The binder covers a surface on a rhodanese domain-containing protein from Basidiomycota, made up of the extended N-terminal segment, a positively charged helix and neighbouring loops.

Target sequence: MSLTPVFRFINAEEMATIIKANPEGAGKEWAVVDVRDDDFAGGNIVGALNYPSETLLAKIDELVKRMEGVPKIVFHCALSQVRGPKSARRYAEARSLLLKDAPPQDILVLRDGFSGFQSRYRNDKQLVEKFNKYYHD

Starting minibinder, 76 residues: QLYLANPDAEMYYDNGKVWIFLSEKNADKIYKKSKKIFKKYGYDVKRDPDDDLFVLGSYDITEKDFIKIAKEVLSN

Computed backbone of the complex, before any changes:
């Protein structure tokens, strides 16, 4: 029985804190990987990279290499119930196989996904960009 | 928030919801065992229709019940 999970959940407030501690930090101090596909068009967390979940595995080695030195990587989909946790788990597996002496990385899943995040932060331009209320209202 | 695992499965718990990641070798066996045991405690889990190595449950399961269920599922 393992005591060490390969990813953990964070809430919207924690995500906001990560971003605001380093507002210019996307791709450096933190990264957000949004695995939505058609539903991505309604807005996103600032600086989010869109890797639709159905194509993620084909690009997972690229993502692992791209994120090698980034201390915190956050996965999410619309609700983070299916696509987000699956993507985080597959990413963690790929990283362990591909990178032998990689720096420690916090692999995180945003609880309640973009739906939860936008409900709280849709009007904060430091946190949400390209927001389209007609996708969510 | 909670995590239990063995070589056949990893079980995550967060805020009343459960995620189970199955190993290929014993996936069907562990899924059937999981479904039976969760049902015994009044819960249900469902295999992802798009990924047969992934099982979901989100029915306000308590932390205490999750620990009991997961230990039973992951035991030999």
């Amino acid at each position: 029985m393992s005591l060490t999970p390969v990813f953990r959940f964070i809430n919207a407030e924690e995500m906001a804190t990560i971003i605001k501690a380093n507002p210019e930090g996307a791709g450096k101090e933190w990264a957000v990987v949004d695995v939505r596909d058609d539903d991505f068009a309604g807005g996103n967390i600032v600086g989010a990279l869109n890797y639709p979940s159905e194509t993620l595995l084909a690009k997972i080695d690229e993502l692992v290499k791209r994120m090698e030195g980034v201390p915190k990587i956050v996965f999410h989909c619309a609700l983070s119930q299916v696509r987000g946790p699956k993507s985080a788990r597959r990413y963690a597996e790929a990283r362990s196989l591909l990178l032998k002496d990689a720096p420690p990385q916090d692999i995180l899943v945003l609880r309640d996904g973009f739906s939860g995040f936008q409900s709280r932060y849709r009007n904060d331009k430091q946190l949400v960009e390209k927001f389209n209320k007609y996708y969510h209202d | 928030q909670l995590y239990l695992a063995n070589p056949d499965a990893e079980m995550y718990y967060d805020n009343g919801k459960v995620w189970i990641f199955l190993s290929e070798k014993n996936a069907d066996k562990i899924y059937k065992k999981s479904k039976k045991i969760f049902k015994k405690y009044g819960y249900d889990v469902k295999r992802d229709p798009d990924d047969d190595l992934f099982v979901l449950g989100s029915y306000d399961i308590t932390e205490k019940d999750f620990i009991k269920i997961a230990k039973e599922v992951l035991s030999n």

At the start, binder Y3 and Y12 lie along target residues L3 to F7, while binder W19 and F21 cover the target's F7, F9 and P85. Acidic binder side chains pair with target K86, R89, R90 and R111. Every structure and every effect on binding here is a computed prediction, not a measurement.

## Trial 1: A5Y/W19Y

According to the prediction, A5Y/W19Y binds worse than the starting design. Binder Y5 reaches target L3. Y19 keeps the tryptophan's packing against target F9 and P85 but loses its hydrogen bond to the Q81 backbone. Either replacement could be responsible, and neither is kept.

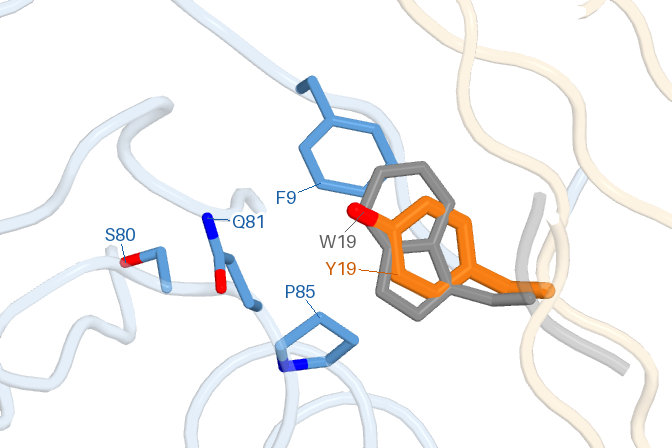
W19Y near target F9, Q81 and P85, with the old side chain gray, the new one orange and target residues blue. Dashes in these pictures mark polar contacts in a single prediction; the text goes by what most predictions agree on, which may be fewer bonds.

## Trial 2: Y3F/D14T

With Y3F/D14T, the binder ends up with better predicted binding and becomes the current lead. F3 covers target L3, T4 and P5 as tyrosine does. T14 stays against target F9 but gives up the R111 salt bridge. Binder A5 now meets target L3, and binder E10 hydrogen-bonds to the target's S2 backbone, so a closer N-terminal fit may outweigh the lost charge pair.

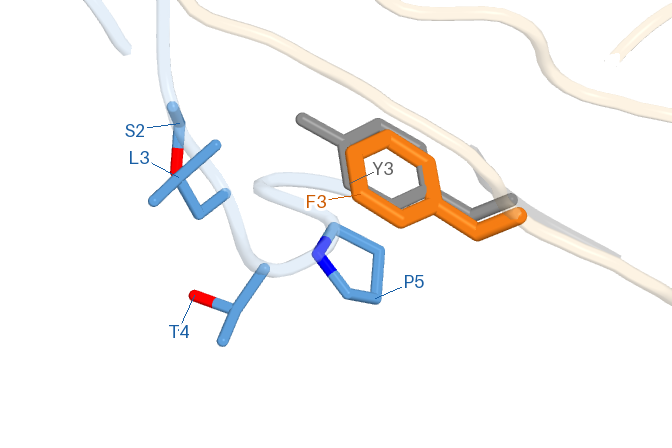
Y3F beside target S2, L3, T4 and P5.

## Trial 3: F21Y/D51G

Carrying F21Y/D51G, the modelled complex appears far less stable than the current lead. Binder F21 touches target F7, P85, K86 and R89, whereas Y21 retains only R89. Glycine removes the salt bridges to target K86 and R90, and binder F54 leaves K86 too. A hydroxyl in a nonpolar patch and the missing charge may both contribute.

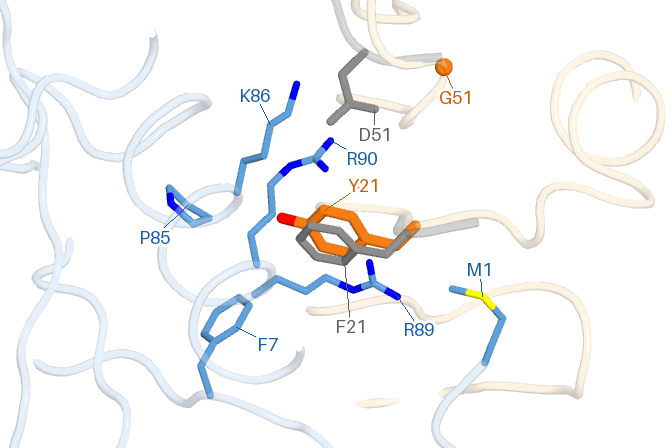
F21Y/D51G with target F7, P85, K86, R89 and R90.

## Trial 4: D8S/D51T

The D8S/D51T variant is predicted to bind worse than the current lead. Binder position 8 only grazes target M1 either way. Neutral T51 cannot form the aspartate's salt bridges to target K86 and R90, which is the likelier cause, and binder F54 again loses K86.

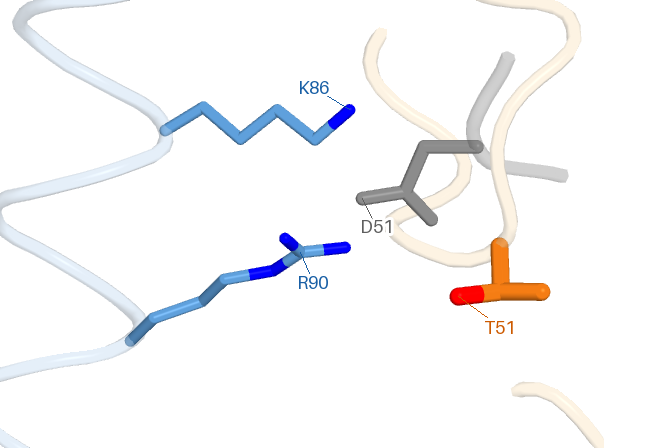
D51T facing target K86 and R90.

## Trial 5: Y12M/T14M

As for Y12M/T14M, computed binding ends up far worse. M12 holds target F7 but loses P5 and the hydrogen bond to the V6 backbone. Binder Q1 and E10 also shed contacts. New packing, of M14 on target R111 and binder L56 on target V82, apparently cannot compensate.

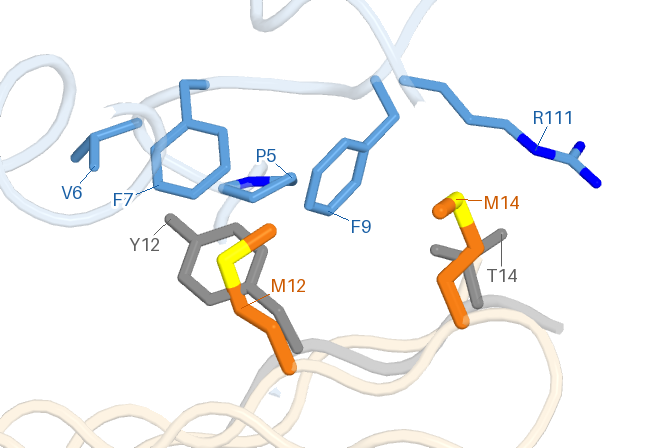
Y12M/T14M with target P5, V6, F7, F9 and R111.

## Trial 6: Y12Q/W19Y

With Y12Q/W19Y, the predicted complex looks far less stable than the current lead. The binder cannot be placed reliably, so there are no new contacts to interpret. Both original side chains combine ring packing with a hydrogen bond to the target backbone, and changing them together may remove too much support.

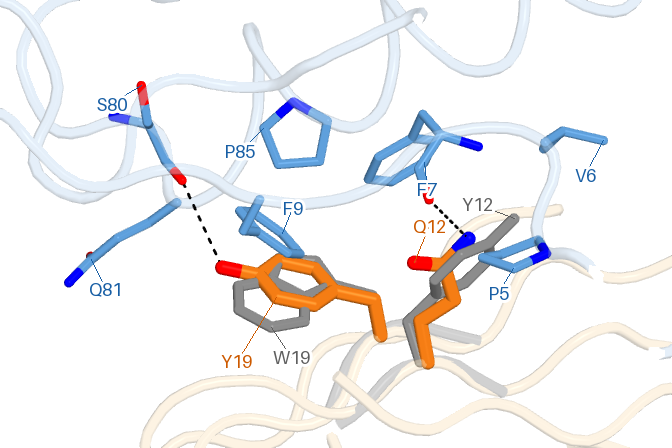
Y12Q/W19Y with target P5, V6, F7, F9, Q81 and P85.

## Trial 7: Q1V/W19I

The prediction has Q1V/W19I binding far worse than the current lead. V1 loses target R8 and the hydrogen bond to the F9 backbone. I19 touches target P85 but, lacking the broad indole and its NH, neither covers F9 nor bonds to Q81. Binder E10 also releases target M1 and S2.

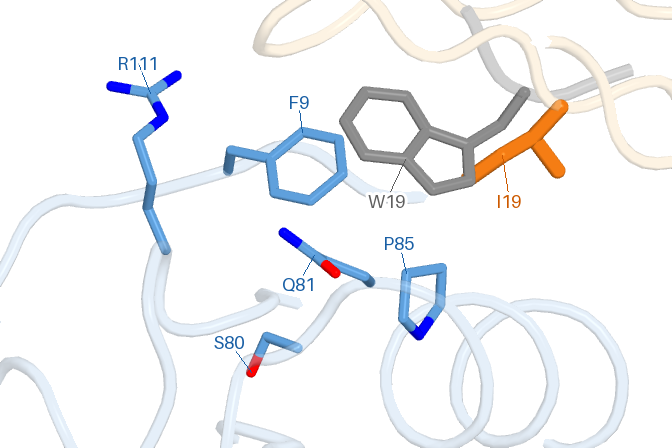
W19I among target F9, Q81 and P85.

## Trial 8: Y12L/L53E

Y12L/L53E leaves the binder with much weaker predicted binding. Binder position 53 has no lasting target contact before or after. Like methionine, L12 keeps target F7 but loses P5 and the V6 hydrogen bond, while binder E10 leaves target M1 and S2. Hydrophobicity alone seems insufficient at position 12.

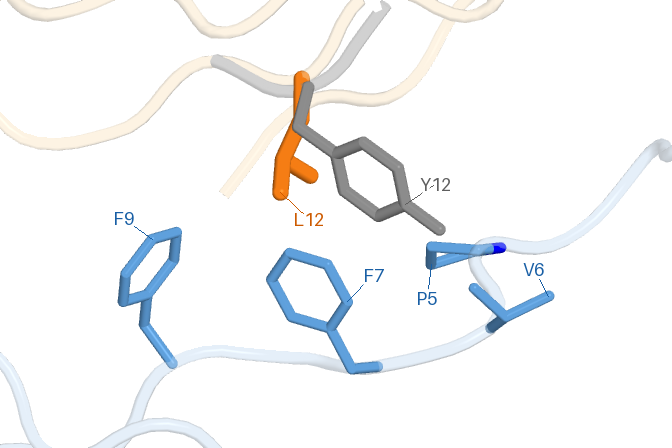
Y12L beside target P5, V6, F7 and F9.

## Trial 9: P7E/T14D

Carrying P7E/T14D, the modelled complex appears more stable, and this design becomes the current lead. Restoring D14 recovers the salt bridge to target R111 while preserving F9 packing. Binder E7 only brushes target M1, and binder A5 loses target L3. The charge pair is the plausible gain, although it is not tested alone.

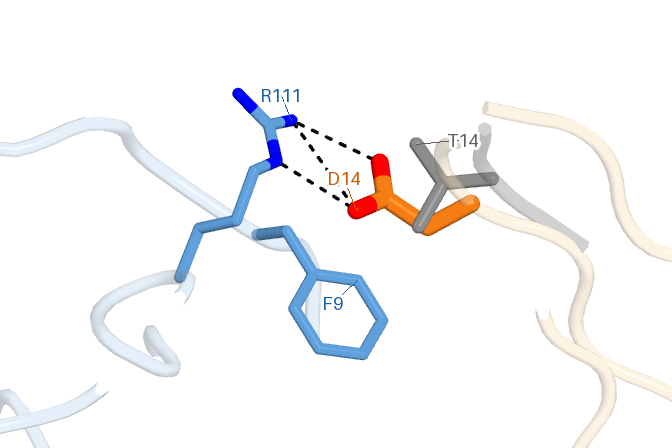
T14D next to target F9 and R111.

## Trial 10: L56T/Y59F

According to the prediction, L56T/Y59F binds better, so both replacements join the current lead. T56 trades leucine's packing on target V82 for glancing contact with Q81 and V82. F59 loses the tyrosine's hydrogen bond and packing with target Q81. These reduced contacts do not explain the improvement.

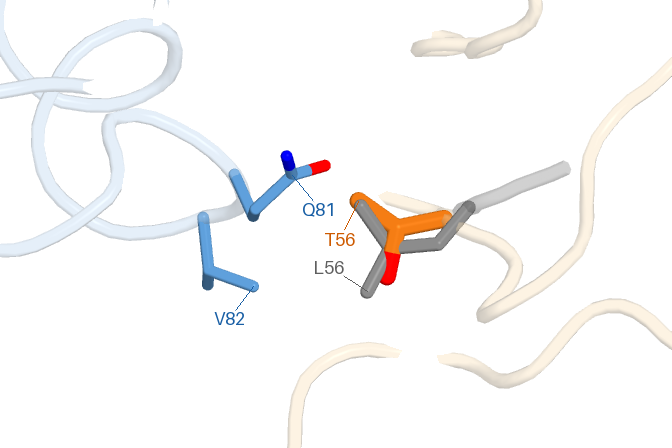
L56T near target Q81 and V82.

## Trial 11: F3Y/K17T

As for F3Y/K17T, predicted binding ends up far worse. T17 gains a hydrogen bond to target Q81, but Y3 loses target L3, and binder E10 detaches from target M1 and S2. Those E10 contacts with S2 first appear alongside Y3F in trial 2, suggesting that the hydroxyl disturbs the fit of the target's N-terminus.

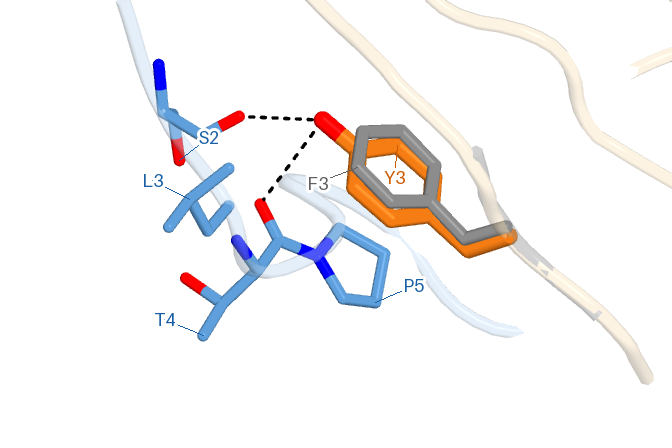
F3Y alongside target S2, L3, T4 and P5.

## Trial 12: A9E/F21W

With A9E/F21W, the computed complex appears less stable than the current lead. Binder position 9 remains marginal to target M1. W21 keeps target F7 and R89 but exchanges K86 for P85, while binder D51 and F54 lose packing on target K86 and V82, respectively. The larger ring may displace its neighbours.

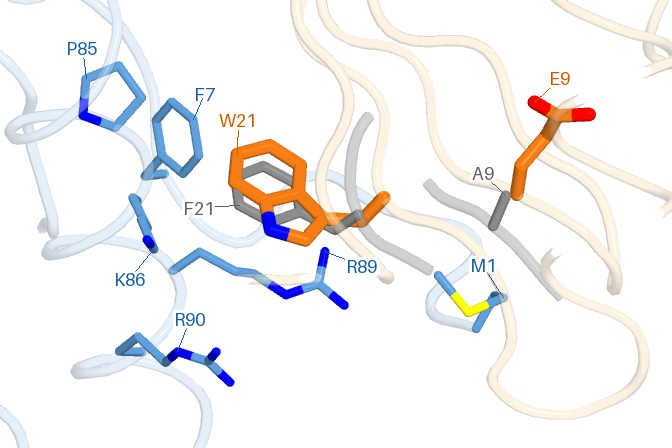
A9E/F21W with target M1, F7, P85, K86 and R89.

## Trial 13: K17L/T56F

K17L/T56F is predicted to bind about as well as the current lead, which stays. L17 rests on target Q81 and F56 on target V82, where the previous side chains make only faint contact. Extra nonpolar packing on this loop seems to offer little.

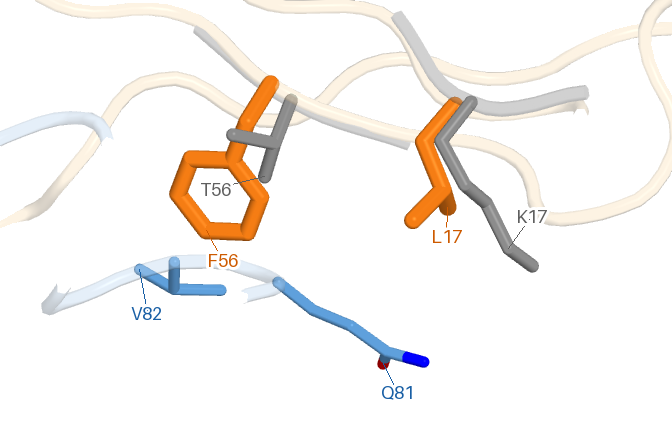
K17L/T56F beside target Q81 and V82.

## Trial 14: F3T/E7F

With F3T/E7F, expected binding ends up far worse. The small T3 retains target P5 but loses L3 and T4, and binder E10 leaves target M1 and S2. The new phenylalanine at binder position 7 finds no consistent partner. The missing ring at position 3 is the more likely cause.

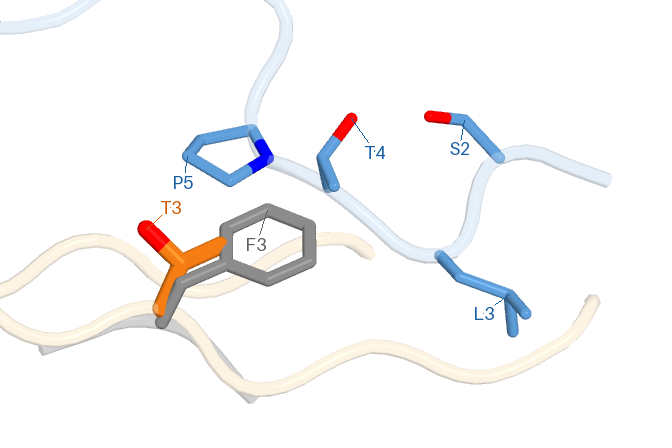
F3T against target S2, L3, T4 and P5.

## Trial 15: E7M/F54W

Carrying E7M/F54W, the modelled complex appears less stable than the current lead. Binder position 7 still only skims target M1. W54 keeps target K86 but shifts from V82 to R89. Binder F21 loses target F7 and K86, and binder Y12 loses its bond to target V6, as though the added bulk unsettles the central packing.

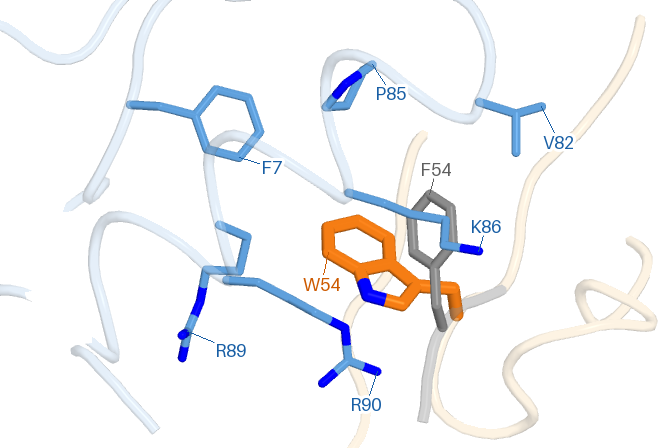
F54W among target F7, V82, K86 and R89.

## Trial 16: Y12F/F21D

The prediction puts Y12F/F21D far below the current lead in binding. F12 keeps target F7 but loses P5 and, lacking a hydroxyl, the V6 hydrogen bond. D21 forms salt bridges with target R89 and R90 while giving up F7 and K86, and binder E10 leaves target M1 and S2. The new charge pairs apparently cannot repay the combined losses.

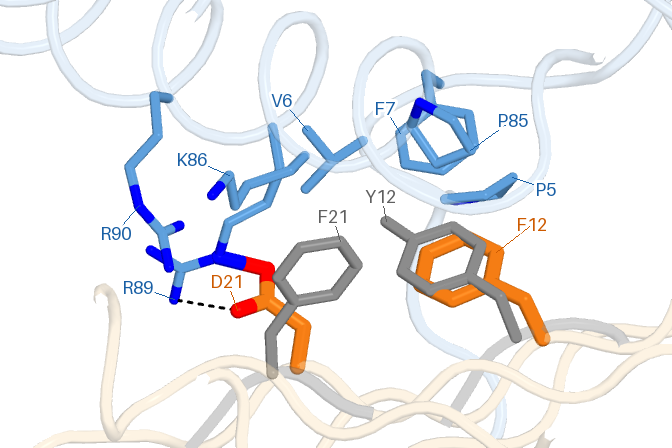
Y12F/F21D with target P5, V6, F7, K86, R89 and R90.

## Trial 17: Q1D/K17T

As for Q1D/K17T, the binder ends up with weaker predicted binding. The shorter D1 loses the hydrogen bond to the target's F9 backbone and scarcely reaches R8. T17 again bonds to target Q81, which seems not to offset the loss.

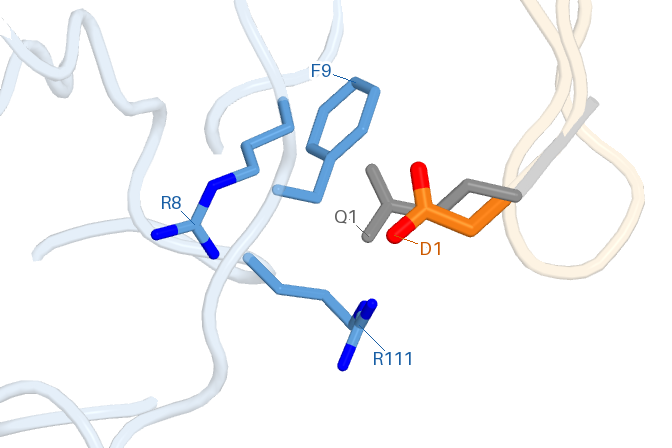
Q1D near target R8, F9 and R111.

## Trial 18: K17G/W19Y

With K17G/W19Y, the predicted complex appears about as stable as the current lead, which is retained. G17 makes no regular target contact. Y19 loses the backbone hydrogen bond but packs against target F9, Q81 and P85, and binder F59 also meets Q81. Despite trials 1 and 6, tyrosine is tolerated in this setting, perhaps because the added packing compensates.

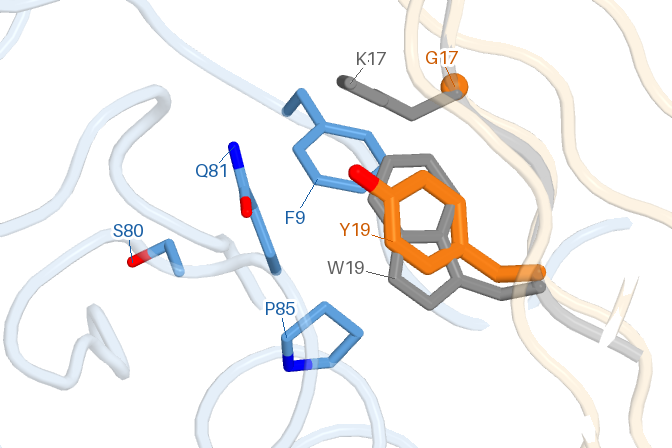
K17G/W19Y with target F9, S80, Q81 and P85.

## Trial 19: Q1E/F3Y

According to the prediction, Q1E/F3Y binds far worse than the current lead. E1 preserves the contact with target R8 and the bond to the F9 backbone. Y3 again loses target L3, while binder E10 and S23 lose packing on target S2 and M1, respectively. The resemblance to trial 11 points to F3Y without isolating it.

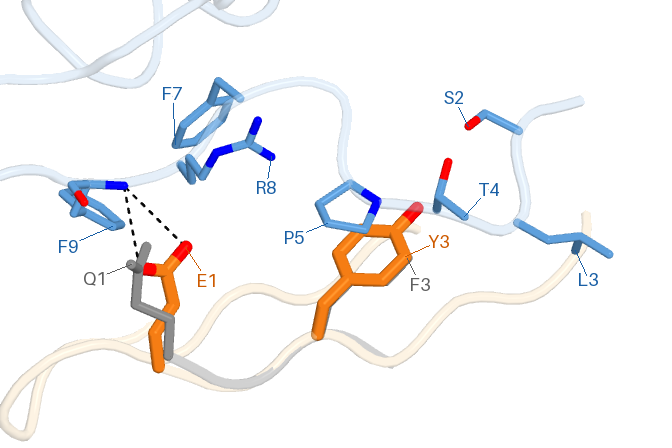
Q1E/F3Y beside target L3, T4, P5, R8 and F9.

## The final design and the target's preferences

The best design comes from trial 10. It carries Y3F/P7E/L56T/Y59F, with D14 restored, and is predicted to bind far better than the start, with a confidently modelled interface.

Final sequence: QLFLANEDAEMYYDNGKVWIFLSEKNADKIYKKSKKIFKKYGYDVKRDPDDDLFVTGSFDITEKDFIKIAKEVLSN

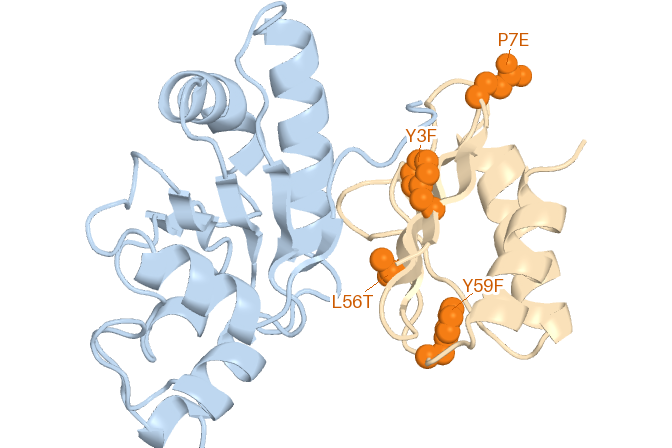
The final complex, with the target pale blue, the binder pale orange and side chains that differ from the start as orange spheres.

Because the replacements come in pairs, preferences at single positions are inferences. The predictions favor an aromatic binder face with closely matched ring sizes. Phenylalanine at position 3 covers target L3 to P5, and tyrosine at 12 packs on target P5 and F7 while bonding to the V6 backbone. Phenylalanines at 21 and 54 together cover target F7, V82, K86 and R89. Position 19 suits a ring spanning target F9 and P85: tryptophan or, in one setting, tyrosine.

Around this face, the predictions favor acidic partners for the target's positive charges: binder E10 for R89, D14 for R111, D48 for K86 and D51 for R90. They also favor a side chain at binder position 1, such as glutamine, that can bond to the target's F9 backbone. Binder positions 17 and 56 appear more permissive.

The changes to avoid in the binder are removing the rings at 3, 12, 19 or 21, adding a hydroxyl at 3 or 21, dropping the hydroxyl at 12, enlarging 21 or 54 to tryptophan, and neutralizing D51.